# Design review: a nanobody against an Actinomycetes NUDIX domain-containing protein

The target was a NUDIX domain-containing protein from Actinomycetes.

Target sequence: MATPEYVLRLREKIGHDLLLLPGVCAVIVRENAGEREVLLVRRADNGQWTPVTGIADPGEDADTAAVRETLEETGVRIEVDRVTWIETLEPQTYANGDRCQFFDTCLLAHPVGGEARVGDEESTEVRWFPVSALPPMKARFERKVAHALSGDPRVLIGADGR

Starting nanobody, numbered sequentially along the chain: EVQLVESGGGLVQPGGSLRLSCAASRFTLSNYDLYWVRQAPGKGLEWVSEIEGSDGTIKYPDSVKGRFTISRDNAKNTLYLQMNSLRPEDTAVYYCAAQPSDDYSLQLGGGLYRGQGTLVTVSS

Predicted starting complex, target first:
């Protein structure tokens, strides 16, 4: 996955200054043989499992970005059910000096077509996991997956989930 | 330009202990996800510990839980791995690694940074 063109153009004008970008995270849930399953991707760089994530393009709503990113990364077509969690992540300074911060929107979705497969070089595996046997993930993803699966209708806000 | 330099490896008998250090230069470890990973001869990479940059959550796989402790000293910009009760199967090259905790860094060209590694040999 290449850096979005609009980000490159912004960097030409603002240098390393803090850039707030819209990110999406999709918790994709299906029923299979009486058990819920979650679609996860395994990152090529660190071997960890995550939900599908991506950066929204100009003009995209969060659900449109989640649909596009999921199709690109996994081959699965989804419909988004709702927003589950919104937070602004801590700012980061990358090694090249660029500063970024993400306004992150987590969404619950379900598949409507396509077959799970590796769609790009950033992942080595794409798999459906039963909710009874989820792989280890970063704590923030574990909380977002758990909330999405809980049936709680609240949209949580911030890292503390208020 | 970013550098991670591991040290503290060596030869140790089974049951022994070692403390690995990883010094970071040209970036600050705070707010990064920090890892120790290892590669045994002829095998792939295996993660052995993590500190999440967002909230400091620490994780270990079952293979090392209770024996290994990850920690960091932000003032010294250094990551540590204390390894106790070492076993022959812990023999590997150990790498520290760091990654921006936002998970979008791959799309922005700021992927995982990894050092050159330090060899740990556990043998009689």
């Amino acid at each position: 996955m290449a850096t979005p063109e609009y980000v490159l153009r912004l960097r030409e004008k603002i240098g390393h200054d803090l850039l707030l970008l819209p990110g999406v995270c999709a918790v994709i849930v299906r029923e299979n043989a009486g058990e819920r399953e979650v679609l996860l991707v395994r990152r090529a760089d660190n071997g960890q499992w995550t939900p599908v994530t991506g950066i929204a393009d100009p003009g995209e709503d969060a659900d449109t970005a989640a649909v596009r990113e999921t199709l690109e990364e996994t081959g699965v077509r989804i419909e988004v059910d709702r927003v589950t969690w919104i937070e602004t992540l801590e700012p980061q300074t990358y090694a090249n000096g660029d500063r970024c911060q993400f306004f992150d929107t987590c969404l619950l979705a379900h598949p409507v077509g396509g077959e799970a497969r590796v769609g790009d070089e950033e992942s080595t595996e794409v798999r459906w996991f039963p909710v009874s046997a989820l792989p280890p993930m970063k704590a923030r993803f574990e909380r977002k997956v758990a909330h999405a699966l809980s049936g709680d209708p609240r949209v949580l806000i911030g890292a503390d989930g208020r | 330009e970013v550098q991670l330099v591991e040290s503290g490896g060596g030869l140790v008998q089974p049951g022994g202990s070692l403390r690995l250090s990883c010094a970071a230069s040209r970036f600050t470890l705070s707010n990064y996800d920090l890892y120790w990973v290892r590669q045994a001869p002829g095998k792939g990479l295996e993660w052995v510990s993590e500190i999440e940059g967002s909230d400091g959550t620490i994780k270990y796989p079952d293979s090392v839980k209770g024996r290994f402790t990850i920690s960091r000293d932000n003032a010294k910009n250094t990551l540590y791995l204390q390894m106790n009760s070492l076993r022959p199967e812990d023999t590997a090259v150990y790498y520290c690694a760091a990654q921006p905790s936002d998970d979008y860094s791959l799309q922005l060209g700021g992927g995982l940074y990894r050092g050159q590694g330090t060899l740990v040999t556990v043998s009689s």

All structures and binding outcomes here were computed, and none was measured.

## 1. D33I+L108F

In the starting design, the first reference, binder D33 in CDR1 formed a salt bridge with target K138, while L108 in CDR3 lay against target L21, I55, Y94, C100 and F102. Due to D33I+L108F, the predicted interaction was severely undermined, and the pair was dropped.

The variant could not be placed reliably on the target. Losing the charge or crowding a hydrophobic patch could each have been responsible.

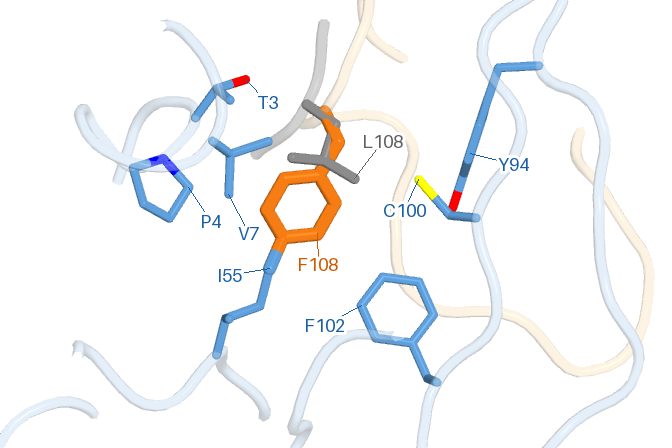
L108F near target I55, Y94, C100 and F102, with the old side chain gray, the new one orange and target residues blue. Each close-up shows one of several predicted models, with close polar atoms joined by dashes; the description keeps to bonds found in a majority of the models.

## 2. D102M

Binder D102 in CDR3 touched target Q92, Y94 and F102 and hydrogen-bonded to Y94. Where D102M was made, predicted affinity was roughly preserved, and the reference stayed.

Methionine kept only the Q92 contact, while binder Q107 gained a hydrogen bond to target E122. The aspartate's contacts therefore seemed dispensable or replaceable.

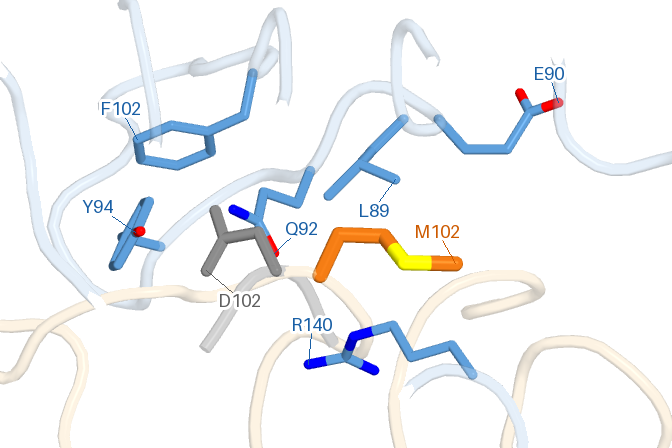
D102M beside target Q92, Y94 and F102.

## 3. E52I

Binder E52 in CDR2 rested against target K138 and A139 and hydrogen-bonded to the A139 backbone. For predicted binding, E52I was detrimental, and it was discarded.

Isoleucine still touched K138 but could not make the hydrogen bond. Binder Y35 and E50 also lost their polar links to that lysine, suggesting that E52 supported a wider network.

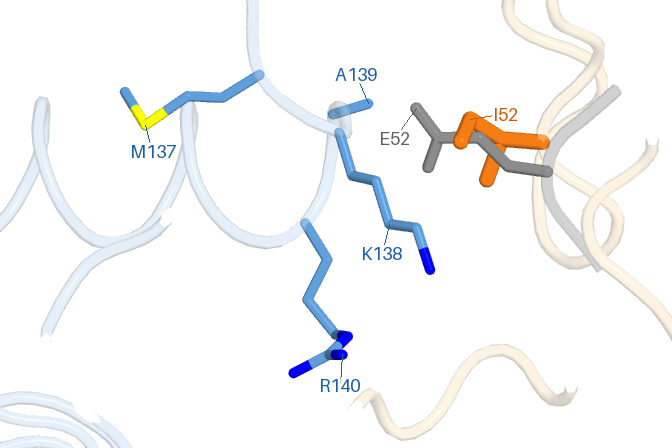
E52I beside target K138 and A139.

## 4. P100V+D102Y

In CDR3, binder P100 and D102 both touched target Q92 and Y94, with D102 also reaching target F102. Here is what P100V+D102Y did: it raised predicted affinity, and the variant became the reference.

V100 kept proline's contacts. Y102 spread over target L89, E90, Q92 and R140, its backbone hydrogen-bonding to Q92, and binder Y104 gained contact with target L89 and D104. Broader packing plausibly outweighed a lost salt bridge between binder D103 and target R140, though neither change was tested alone.

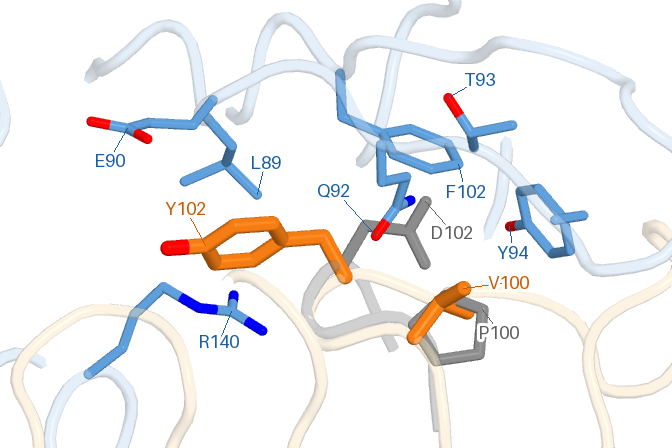
P100V+D102Y among target L89, E90, Q92, Y94 and R140.

## 5. Y35F+D55N

Binder Y35 in CDR1 hydrogen-bonded to target Q48 and K138, whereas D55 in CDR2 had no stable contact in this reference. The short version for Y35F+D55N: likely no change in predicted binding. Neither was kept.

Lacking the hydroxyl, F35 gave up those hydrogen bonds and leaned on target N46, while binder D103 gained a salt bridge with target R43. Neither the hydroxyl nor the charge at binder position 55 appeared essential.

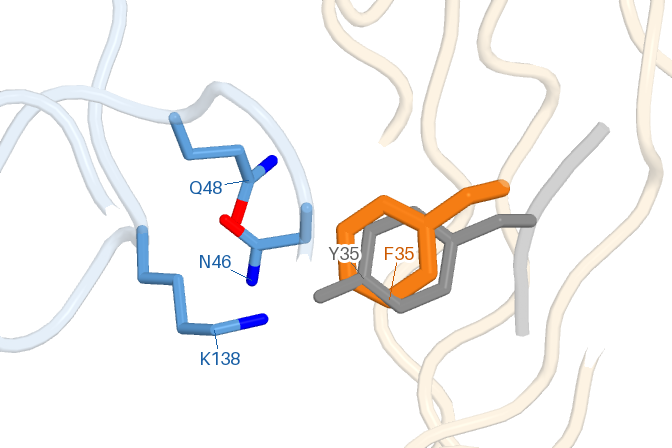
Y35F near target N46, Q48 and K138.

## 6. Y102V+Y113F

In CDR3, binder Y102 covered target L89, E90, Q92 and R140, and binder Y113 touched target A95 and hydrogen-bonded to its backbone. With Y102V+Y113F installed, the design was predicted to be an inferior binder, so both tyrosines stayed.

V102 reached only target L89 and F102, and F113 touched A95 without the hydrogen bond. Reduced coverage, the missing hydroxyl or both may have caused the decline.

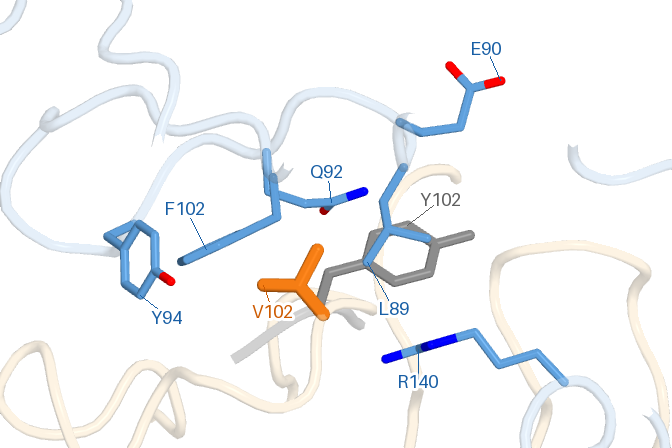
Y102V among target L89, Q92, F102 and R140.

## 7. Q99D

Binder Q99 in CDR3 hydrogen-bonded to target D45 and N46. Due to Q99D, the modelled interaction was undermined, and the reference was retained.

D99 formed a salt bridge with target R43 but sat near the negatively charged D45, and binder Y104 lost contact with target L89 and D104. In this setting, the new bridge apparently did not repay the repulsion and lost contacts.

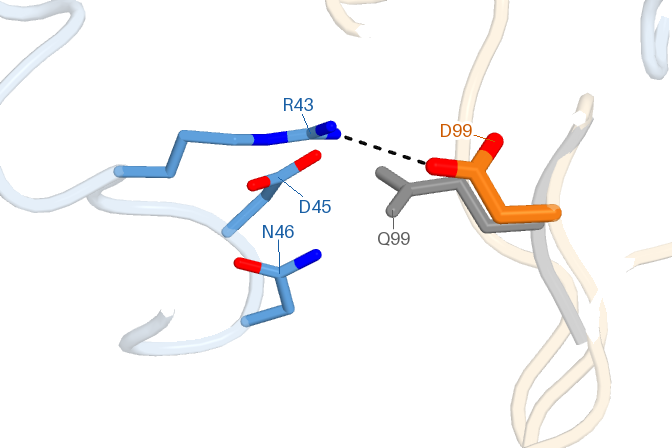
Q99D beside target R43, D45 and N46.

## 8. E52D

Binder E52 still touched target K138 and hydrogen-bonded to the A139 backbone. Where E52D was made, predicted affinity fell steeply, and the change was rejected.

Aspartate formed a salt bridge with K138 but lost the A139 bond, and the backbone of binder Y102 lost its bond to target Q92. Isoleucine had also forfeited the A139 bond, so this CDR2 position probably needed glutamate's reach as well as its carboxylate.

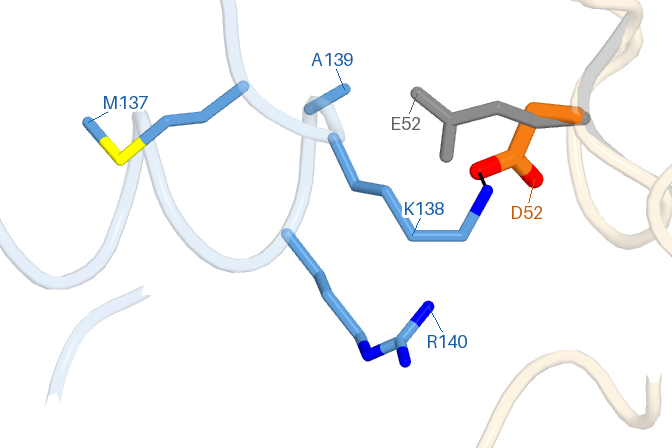
E52D beside target K138 and A139.

## 9. L108V

Binder L108 in CDR3 lay against target I55, Y94 and F102. For predicted binding, L108V was essentially neutral, and leucine stayed.

The shorter valine made no lasting target contact, implying that this packing contributed little. That cast suspicion on D33I in step 1, although a bulky phenylalanine could have caused problems that valine did not.

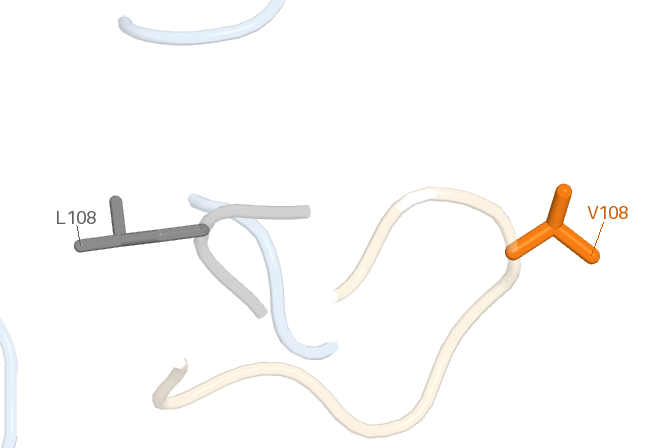
L108V with the old binder superimposed on the new pose, and no target residue near enough to draw.

## 10. D33Y+L108I

Binder D33 was paired with target K138, and binder L108 touched target I55, Y94 and F102. As for what D33Y+L108I did, it sharply lowered predicted affinity, and the pair was abandoned.

No dependable binding arrangement emerged. Both variants lacking D33 had now fared badly, whereas shortening L108 alone was tolerated. The lost salt bridge was the likelier cause, though no step isolated it.

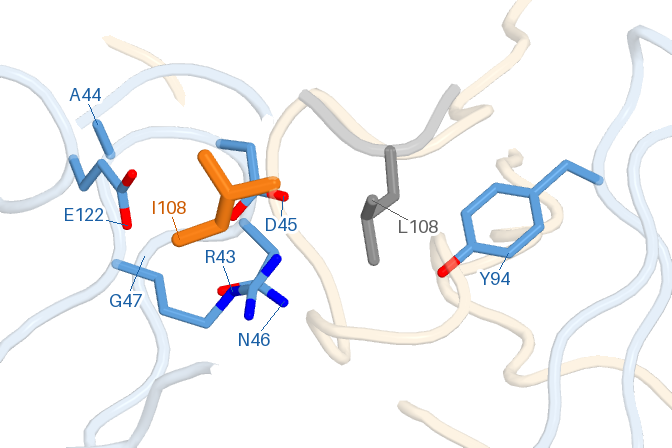
L108I with the variant superimposed on the earlier design's pose, shown with target R43, D45, Y94 and E122.

## 11. Q99F+Q107M

In CDR3, binder Q99 hydrogen-bonded to target D45 and N46, and the backbone of binder Q107 to target T3. The short version for Q99F+Q107M: much worse predicted binding. The reference stood.

F99 merely rested against D45, while M107 kept backbone bonding to T3 and added contact with target E122. A nonpolar ring against a polar loop seemed the more probable cause, but the two effects were not separated.

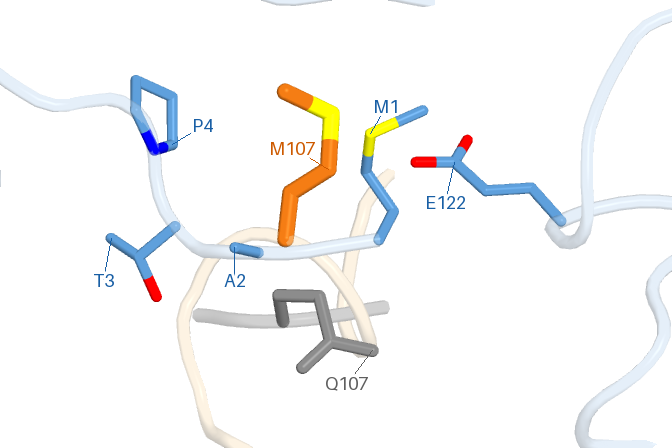
Q107M near target M1, T3 and E122.

## 12. E52K+L106I

Binder E52 in CDR2 engaged target K138 and A139, while L106 in CDR3 touched target D45. With E52K+L106I installed, the design was expected to be a far inferior binder and was set aside.

The modelled complex was too uncertain to assign contacts. Lysine would probably repel K138, consistent with the poor results of other E52 replacements, though L106I may have contributed.

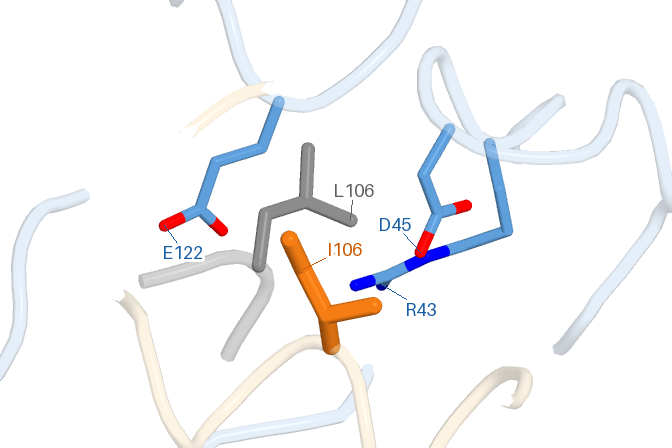
L106I near target R43, D45 and E122.

## 13. S101T

Binder S101 in CDR3 only grazed target Q92 and R140. After S101T, the predicted interaction was largely undisturbed, and serine was retained.

T101 hydrogen-bonded to Q92 through its backbone. The added methyl group seemed to find nothing useful to touch.

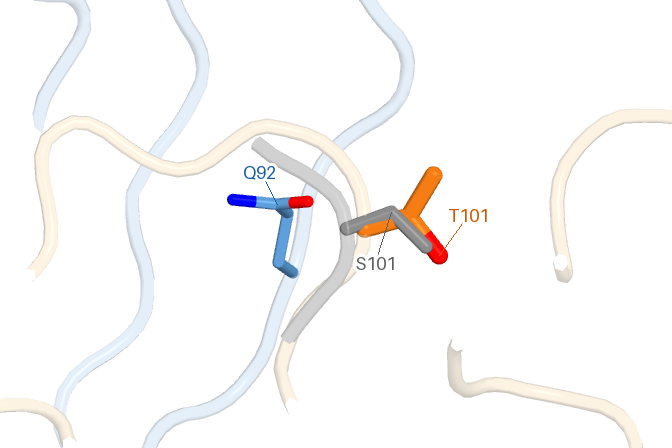
S101T beside target Q92.

## 14. Y35N

Binder Y35 in CDR1 lay against target Q48 and hydrogen-bonded to Q48 and K138. Where Y35N was made, predicted affinity climbed, and the variant became the reference.

N35 only brushed Q48, but binder framework residues V37 and L45 now met target N46. Removing the ring may have let that target loop settle against the framework. This fitted step 5, where phenylalanine kept the bulk and the pair brought no gain.

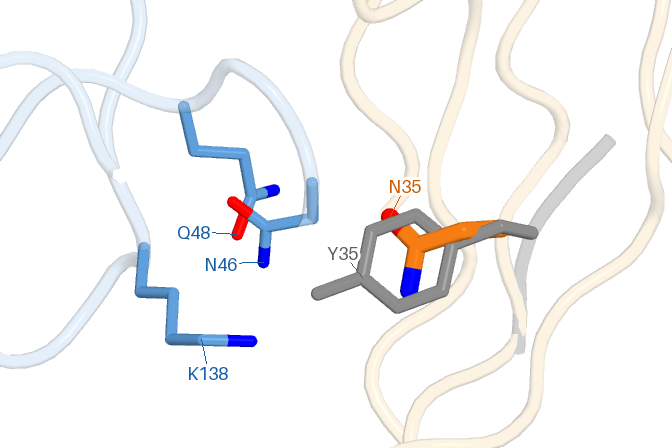
Y35N near target N46, Q48 and K138.

## 15. Q99D

With N35 in place, binder Q99 in CDR3 hydrogen-bonded to target N46 and K138. For predicted binding, Q99D was beneficial here, and it was carried forward.

D99 again sat near the like-charged target D45, but formed salt bridges with both target R43 and K138. Binder N35 also gained a hydrogen bond to N46. Only Y35N distinguished this background from that of step 7, so the smaller neighbour plausibly gave aspartate access to K138.

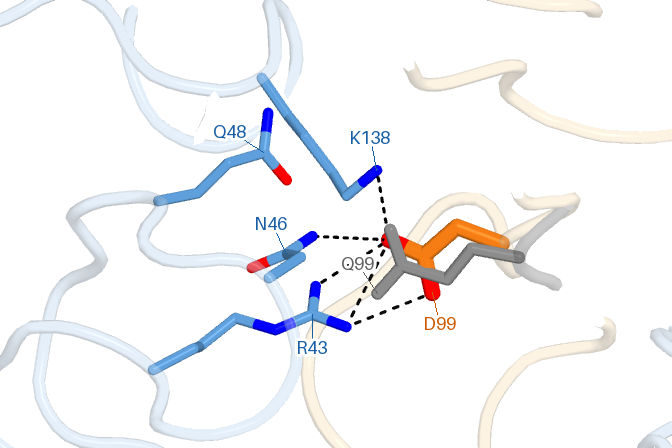
Q99D among target R43, N46, Q48 and K138.

## The resulting design and the target's preferences

The best design overall carried Y35N+Q99D+P100V+D102Y. It was predicted to bind far better than the start, with a confidently modelled interface.

Final sequence: EVQLVESGGGLVQPGGSLRLSCAASRFTLSNYDLNWVRQAPGKGLEWVSEIEGSDGTIKYPDSVKGRFTISRDNAKNTLYLQMNSLRPEDTAVYYCAADVSYDYSLQLGGGLYRGQGTLVTVSS

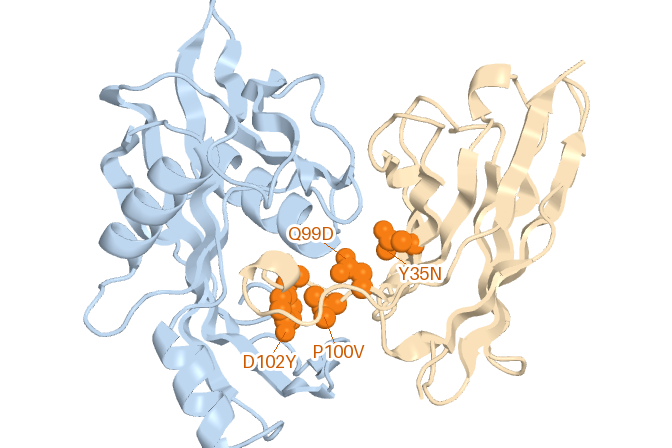
The final complex, with the target pale blue, the binder pale orange and side chains differing from the start as orange spheres.

The predictions favored acidic side chains around target K138, supplied by binder D33, E50 and D99, with D99 and D103 also pairing with target R43. They favored glutamate at binder position 52, long enough to reach the backbone of target A139. Aspartate at 99 helped only alongside the small, polar N35.

Along the target's strands, they favored hydrophobic and aromatic CDR3 residues. Binder V100 and Y102 together covered target L89, Q92, Y94 and F102, and binder Y113 met target Y94 and A95. Binder Y104 lay against target G23 and T53 to I55, although it was never varied.

Binder positions 55 and 101 tolerated conservative changes, and 108 tolerated valine. The predictions argued against replacing E52 and, on the less certain evidence of paired changes, against removing the D33 charge, placing an aromatic ring at 99, or trimming Y102 and Y113 together.